# Tuning a minibinder against a SocA-like Panacea domain

The target is a bacterial protein annotated as an antitoxin SocA-like Panacea domain-containing protein. The sequence here may be just one domain of it.

Target: MIQINQACDYIIFRLKVEGESQLNHLKLQKLLYYVQSWHLAFYGEPFFNGKFQAWVHGPVNRAIYNRFKDSKYMYTTINTSDLMEPEIVKTLDGDSKEHIDSVLEVYAGYSDTELEAKTHAETPWIDARKGYEPFQRCEVELDESTITRYYKARL

Starting binder: MKKEDELSDLEVELIGWIRFAKDFGYINDNDFNEFIKEIYSGKKSKKSIYKRLEKHIGEYAKEFISNDNLYEEIMKQ

In silico complex, binder last:
């Protein structure tokens, strides 16, 4: 199990240093969510330390939100200057890189709003929102067993 | 009219809120287009644009936006 900030830095590196993909805070949160969710589906274990809450914007990790809170809004661009560990590609193990890369291959081509819409239509977020209005603030954590079942059924 | 790369971070955020309101059915396509035109024109304050959006969203608008000091930033506009 790795730290969520390592996964975050690897995604930023892959999309902004090695690629030309558009990346903002919202898209970063969704990509991190799918990295965790597919690891739960494939291996029955979390990829990194961290939970996702059922925000209006879909699944959001609070620690990553707080990392960018003072300098970024949800739709603001993420750049290479935002890296905490610029050498992440050298320090992250090969199996972790392969997992993140396989998720990025599927999801990194979607826009921030397309990814948000996908998570809004998926059971883990919907179930966590039960009892909440669409715009109502919600900090309920998505249930990891629900995440595991939902994405495992989509293999 | 402004270009997309001339928008402030707060204007980009406001566009996201307007898009979200459309996606959940609080505003229709015509309303969305008018809101977007107002932002790109730069002729109306972000505060006035938000206040009109707030009327469409209703009682939860403050919870959606004020959670991250964004309400206070909008109100300074």
């Amino acid at each position: 199990m790795i730290q969520i900030n390592q996964a975050c830095d690897y995604i930023i590196f892959r999309l902004k240093v090695e690629g030309e993909s558009q990346l903002n805070h919202l898209k970063l949160q969704k990509l991190l969510y799918y990295v965790q969710s597919w690891h739960l589906a494939f291996y029955g274990e979390p990829f990194f330390n961290g939970k996702f809450q059922a925000w209006v914007h879909g699944p959001v990790n609070r620690a990553i939100y707080n990392r960018f809170k003072d300098s970024k809004y949800m739709y603001t661009t993420i750049n290479t200057s935002d890296l905490m560990e610029p050498e992440i590609v050298k320090t992250l193990d090969g199996d972790s890189k392969e997992h993140i890369d396989s998720v990025l291959e599927v999801y990194a081509g979607y826009s921030d709003t397309e990814l948000e819409a996908k998570t809004h239509a998926e059971t883990p977020w919907i179930d966590a929102r039960k009892g909440y209005e669409p715009f109502q603030r919600c900090e309920v954590e998505l249930d990891e067993s629900t995440i595991t079942r939902y994405y495992k059924a989509r293999l | 009219m402004k270009k997309e790369d001339e928008l402030s971070d707060l204007e980009v955020e406001l566009i996201g809120w307007i898009r979200f309101a459309k996606d959940f059915g609080y505003i229709n396509d015509n309303d969305f287009n008018e809101f977007i035109k107002e932002i790109y024109s730069g002729k109306k304050s972000k505060k006035s644009i938000y206040k009109r959006l707030e009327k469409h969203i209703g009682e939860y608008a403050k919870e959606f936006i004020s959670n991250d000091n964004l309400y206070e930033e909008i109100m300074k506009q």

The site is made largely of target loops: one carrying V56 and H57, another running from Y73 to T76, and a third around F135. Helical residues T113, E116 and H120 also take part. The binder, a helical protein of 77 residues, meets this surface mainly through its first and fourth helices.

All structures and changes in binding described here are computed, not measured. Each trial mutates the best design so far, called the baseline, and is compared with it.

## Trial 1: F20Y/N67D

The F20Y/N67D pair is predicted to leave affinity about where it was. In helix 1, binder F20 rests against target V56, E116, H120 and F135. Tyrosine trades H120 for H57 and hydrogen-bonds to the V56 backbone, while binder F64 loses target H57. In a binder loop, D67 only grazes target Y65 and K69. The gains and losses may cancel, and neither mutation is kept.

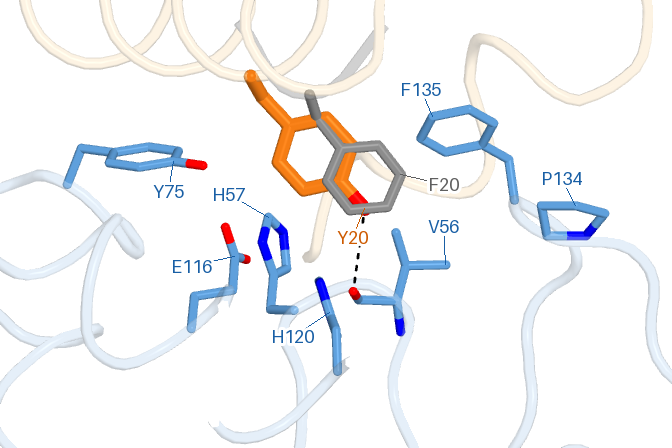
F20Y near target V56, H57, E116 and F135, with the old side chain gray, the new one orange and target residues blue. The close-ups each come from a single predicted structure, whose polar contacts are dashed; the text counts only contacts that most of the models share.

## Trial 2: E13G/G16I

E13G/G16I is flagged for a predicted loss of affinity. Binder E13, in helix 1, lies along target Y73, M74 and Y75 and hydrogen-bonds to the backbone of the latter two, while binder G16 just brushes Y75. The variant cannot be placed reliably. Glycine would remove those bonds and isoleucine could crowd the loop, but the effects cannot be separated.

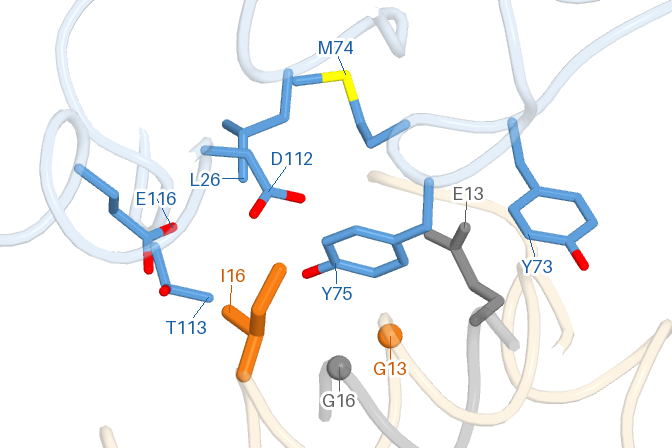
E13G/G16I beside target Y73, M74, Y75 and T113.

## Trial 3: V12K/N67Q

In the prediction, V12K/N67Q appears to boost binding. In helix 1, binder V12 sits against target Y75, whereas lysine only skims Y75 and T77. Binder N67 has no steady partner, but the longer glutamine reaches target R137, as binder E63 now does too. Engaging R137 may explain the gain, though neither mutation is tested alone. Both enter the baseline.

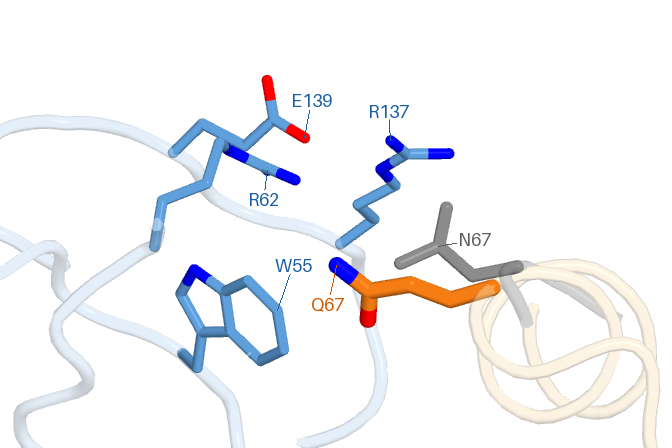
N67Q with target W55, R62, R137 and E139.

## Trial 4: A21F/Y26M

Predicted binding after A21F/Y26M is weaker. Binder A21 in helix 1 touches target F135, and Y26 in the following loop meets target P134 and F135. No dependable bound structure emerges for the variant. Phenylalanine may be too large for alanine's place, or methionine may be a poor substitute for the tyrosine ring.

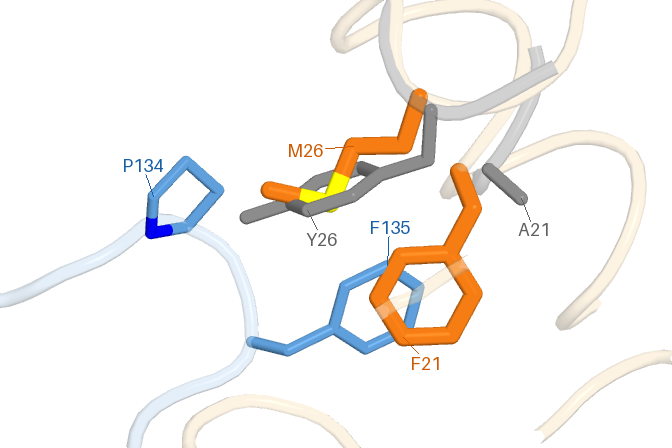
A21F/Y26M laid onto the earlier design's pose, beside target P134 and F135.

## Trial 5: F20Y

F20Y alone puts computed binding above the baseline. The ring keeps its contacts with target V56, H57, E116 and F135, and the added hydroxyl brings hydrogen bonds to target Y75 and E116, a plausible source of the gain. In trial 1, with other residues at binder positions 12 and 67, the same tyrosine bonds differently, so context seems to matter. Y20 is carried forward.

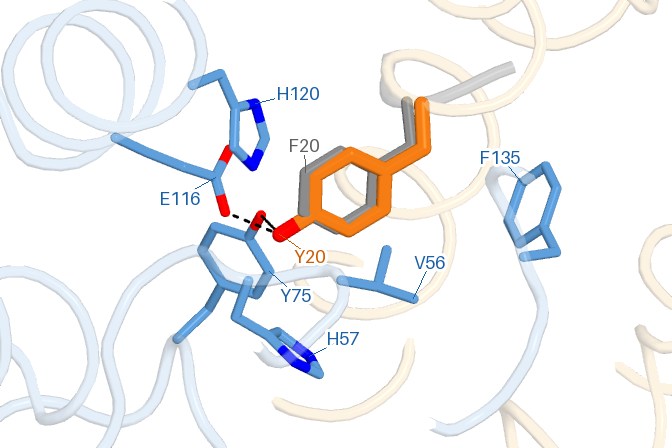
F20Y among target V56, H57, Y75, E116 and F135.

## Trial 6: A61L

With A61L, predicted affinity holds. Binder A61, in helix 4, makes no lasting target contact, while leucine reaches target F135. Other contacts reshuffle: binder A21 loses F135 and Q67 loses target W55, while binder F24 gains target H120. The extra hydrophobic bulk seems to redistribute packing without improving it, and the baseline keeps alanine.

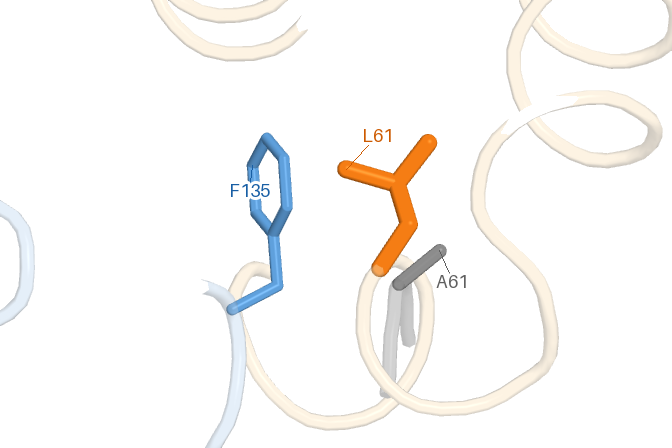
A61L next to target F135.

## Trial 7: Y60E

The Y60E mutation severely compromises predicted affinity. Binder Y60, in helix 4, lies against target E133, F135 and Q136. Glutamate still touches the first two, but loses Q136 and puts a negative charge close to that of E133. Repulsion and the loss of a broad aromatic surface probably both contribute.

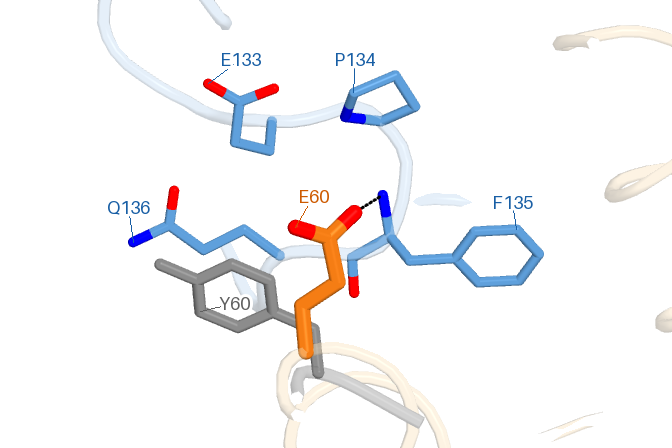
Y60E with target E133, P134, F135 and Q136.

## Trial 8: Y60I/D68T

Y60I/D68T is flagged for a large predicted affinity loss. It replaces both the ring facing target E133, F135 and Q136 and the binder loop aspartate that hydrogen-bonds to target H57. The variant's position on the target is uncertain. Isoleucine may be unable to cover what tyrosine does, but D68T could share the responsibility.

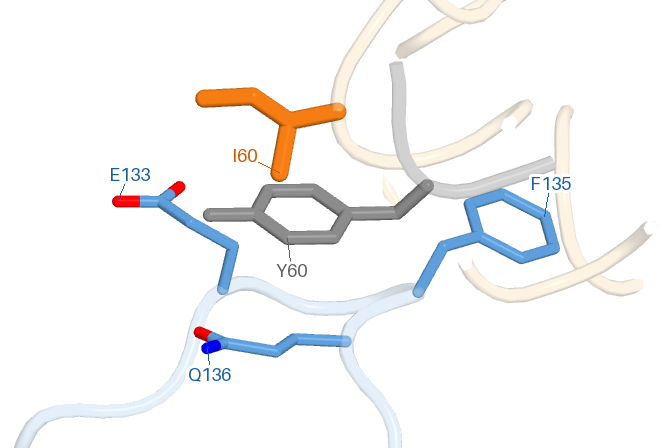
Y60I laid onto the earlier design's pose, near target E133, F135 and Q136.

## Trial 9: F64Y

As modelled, F64Y appears to weaken binding sharply. Either ring at this helix 4 position contacts target V56, H57 and F135, so the local contacts do not explain the drop. Binder Y20, however, leaves target H57 and E116 for H120 and P134. Perhaps the extra hydroxyl fits poorly and disturbs the nearby packing.

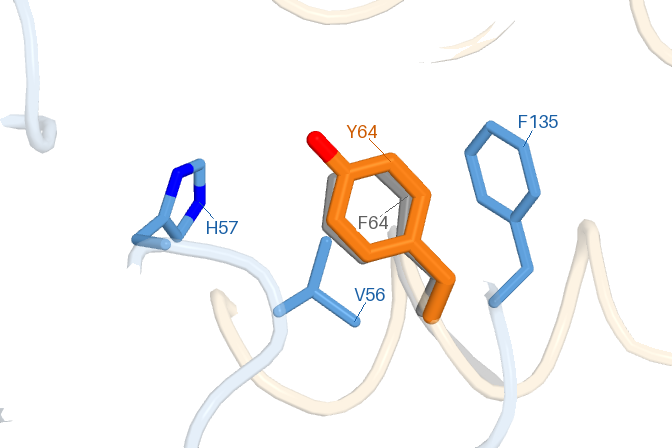
F64Y against target V56, H57 and F135.

## Trial 10: E63R

Binding after E63R is expected to be far weaker. Binder E63, in helix 4, leans on target R137 and hydrogen-bonds to its backbone. The variant yields no trustworthy complex, but the chemistry suggests a cause: the swap removes a hydrogen-bond acceptor and brings a positive charge up to the target's arginine.

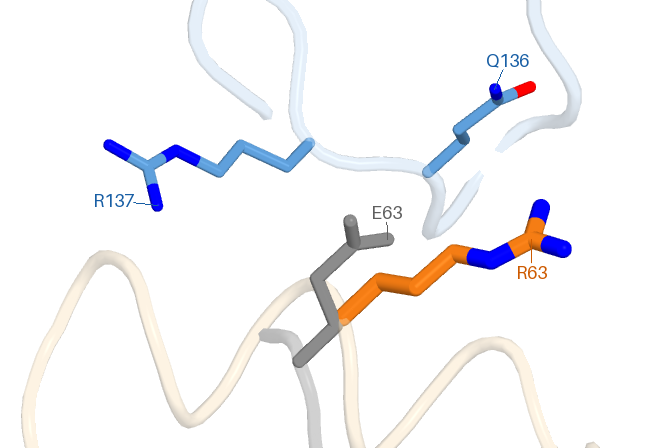
E63R beside target Q136 and R137.

## Trial 11: I57R/D68N

I57R/D68N sends predicted binding far below the baseline. Binder I57, in helix 3, contacts target F135, and binder D68 bonds to target H57. With no reliable placement of the variant, the cause stays open. A long, charged arginine may disrupt the hydrophobic packing around F135, and losing the aspartate's charge may also matter.

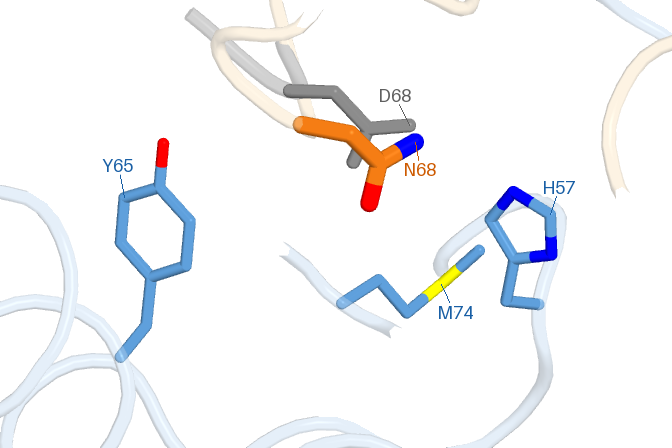
D68N with target H57, Y65 and M74.

## Trial 12: E13Y

As a result of E13Y, computed affinity falls steeply. Tyrosine retains the hydrogen bond to the target Y75 backbone but loses the one to M74, along with the Y73 contact. Binder D9 also lets go of target Y73 and T76. A carboxylate can accept bonds from neighbouring backbone amides at once, which probably suits this loop better than a bulky ring with one hydroxyl.

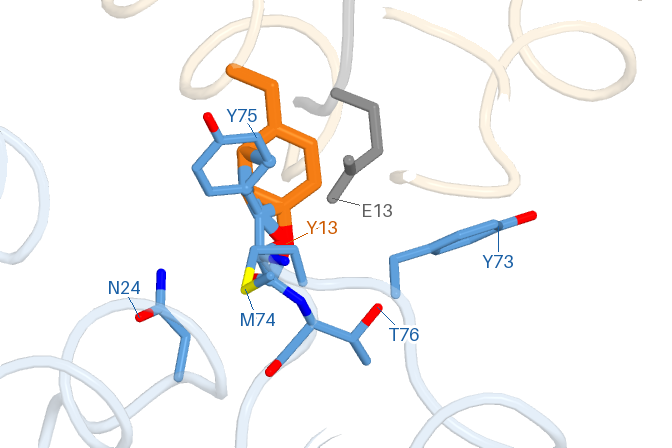
E13Y along target Y73, M74, Y75 and T76.

## Trial 13: F24Q

The F24Q mutation lowers predicted affinity. Binder F24, in helix 1, spans target V56, P134 and F135, of which glutamine keeps only P134. Binder Y20 also loses its hydrogen bond to target E116. A polar amide seems a poor match for this nonpolar patch.

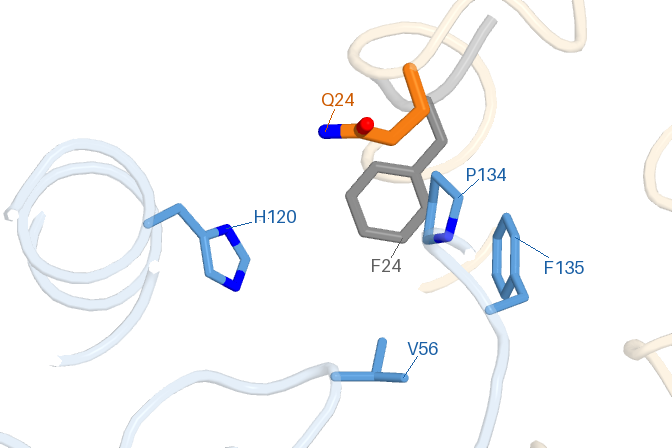
F24Q near target V56, H120, P134 and F135.

## Trial 14: E73R

E73R is flagged for a predicted drop in affinity. In helix 5, the binder's glutamate hardly reaches target Y73, while arginine settles against it. Binder D9 and L70 both lose that ring, however, and binder D68 loses its bond to target H57. Arginine may displace better partners, at a cost that new contacts with target F135 and R137 do not repay.

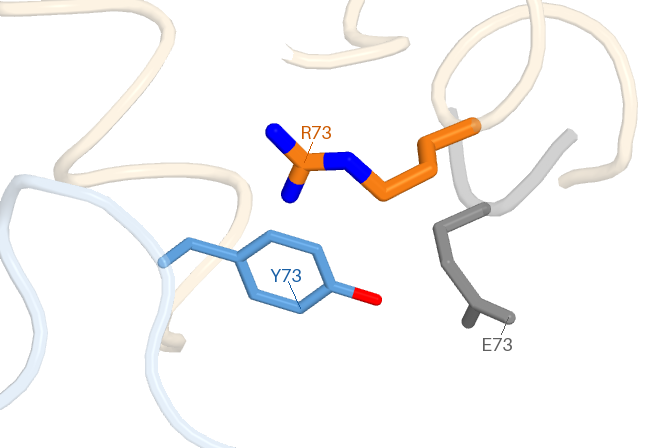
Binder mutation E73R beside target Y73.

## Trial 15: L70Y

In the prediction, L70Y appears to compromise binding heavily. This helix 5 position stays on target Y73 and even adds a hydrogen bond to the target M74 backbone, so its own contacts do not account for the result. Binder Y20 again leaves target H57 and E116, hinting that the larger side chain alters the wider fit.

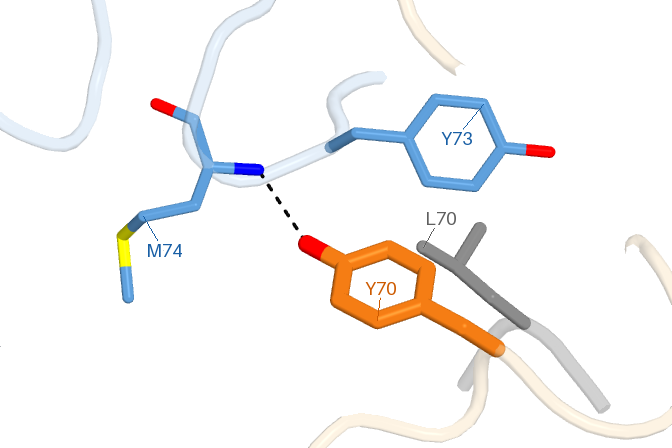
L70Y with target Y73 and M74.

## Trial 16: Y20L

Predicted binding after Y20L is far stronger. Leucine stays against target E116 and F135 but gives up V56, H57 and the tyrosine's hydrogen bonds. Meanwhile binder F24 gains target H120, and binder D68 switches its hydrogen bond from target H57 to Y65.

The contacts alone do not explain so large a gain. A hydroxyl may help when a ring occupies this spot, while a smaller side chain may let the whole interface seat better still. L20 joins the baseline.

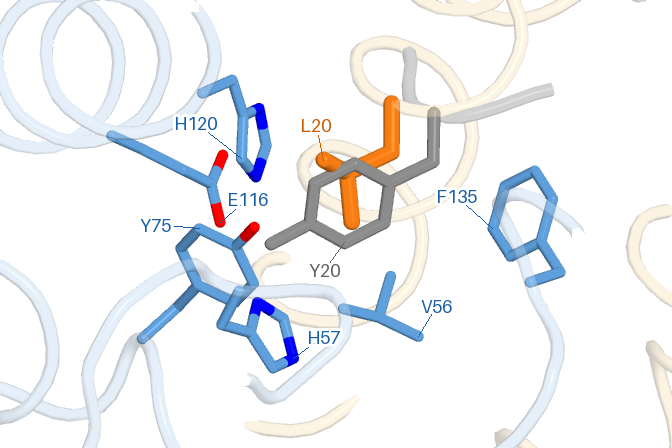
Y20L among target V56, H57, Y75, E116 and F135.

## Trial 17: E13K/Y60D

E13K/Y60D leaves modelled binding far below the baseline, with no convincing bound arrangement. Lysine cannot accept the hydrogen bonds that binder E13 takes from the target M74 and Y75 backbone. Aspartate removes the ring on target F135 and would put a negative charge near E133. Either could be costly, given the earlier single mutations at these positions.

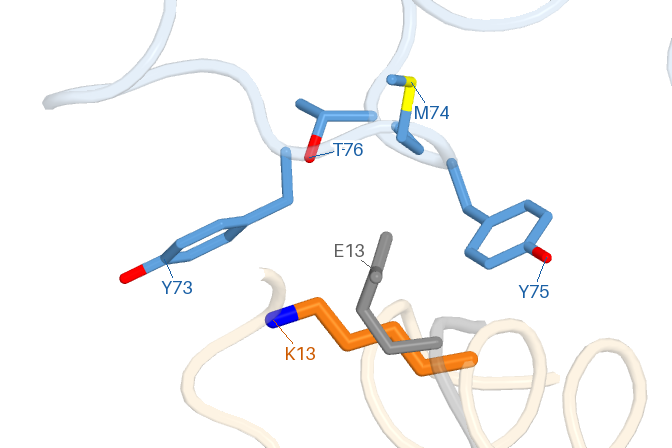
E13K beside target Y73, M74, Y75 and T76.

## Trial 18: F24M

As a result of F24M, predicted affinity decreases. Binder F24 now touches target V56, H120, P134 and F135, and methionine holds only the last two. Together with F24Q, this suggests that the position needs the breadth of the ring as well as its hydrophobicity.

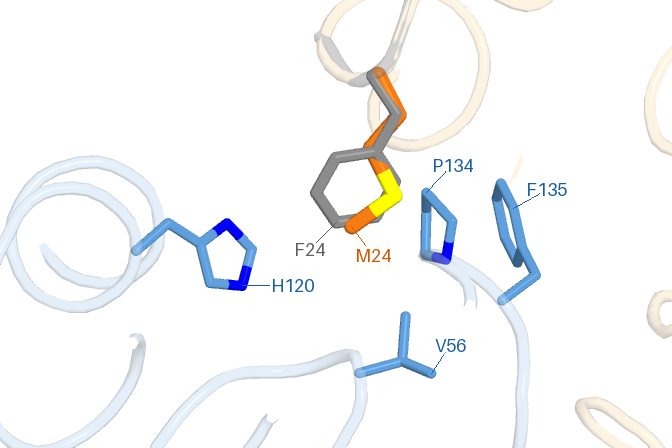
F24M with target V56, H120, P134 and F135.

## Trial 19: A21M

The A21M mutation is predicted to reduce affinity. Methionine touches target F135 just as alanine does, but binder F24, a helical turn away, loses target V56. The longer side chain may crowd its neighbour, a reading that also fits A21F/Y26M. Alanine stays.

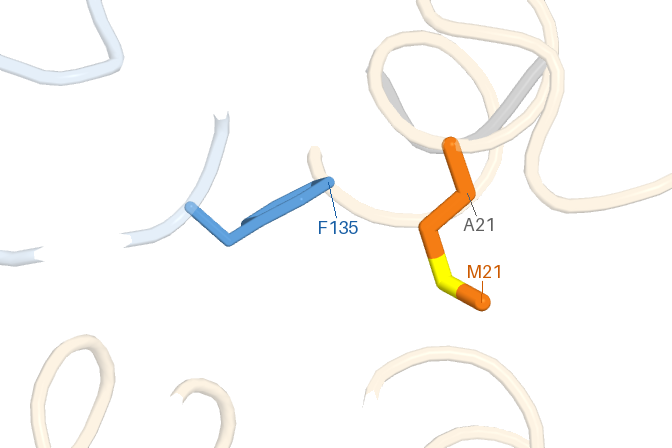
A21M next to target F135.

## The final design: V12K/F20L/N67Q

The best design is the one from trial 16. It carries V12K and N67Q, plus leucine at position 20, reached by way of tyrosine. It is predicted to bind far better than the start, and its interface is modelled with confidence.

Final binder: MKKEDELSDLEKELIGWIRLAKDFGYINDNDFNEFIKEIYSGKKSKKSIYKRLEKHIGEYAKEFISQDNLYEEIMKQ

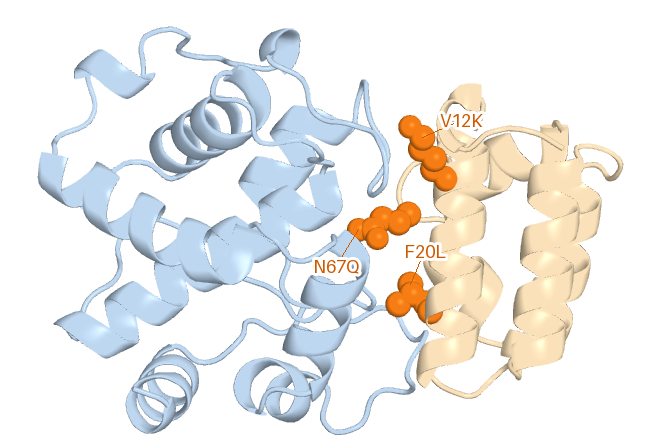
The whole final complex, with the target pale blue, the binder pale orange and the side chains of V12K, F20L and N67Q as orange spheres.

## What this target wants from a binder

The predictions favor a closely fitted, largely hydrophobic surround for target F135, built from binder L20, A21, F24, Y26, I57, Y60 and F64. Among the residues tried, they prefer leucine to a ring at 20, small alanine at 21, phenylalanine at 24 and 64, and tyrosine at 60.

Around that core, they favor glutamate at binder 13 to bond to the target M74 and Y75 backbone, and glutamate at binder 63 to meet target R137. Binder D9, L10 and L70 cover target Y73. In the binder loop, polar Q67 lies against target W55 and Y65, and D68 hydrogen-bonds to Y65, although neither one's contribution is isolated.

The predictions argue against like charges near target E133 or R137, extra bulk at binder 21 or 70, a hydroxyl at 64 and arginine at 73. They also caution against choosing a mutation for its hydrogen bonds alone: L70Y adds one and is predicted to bind far more weakly, while Y20L gives up those of its tyrosine and is predicted to bind far more strongly.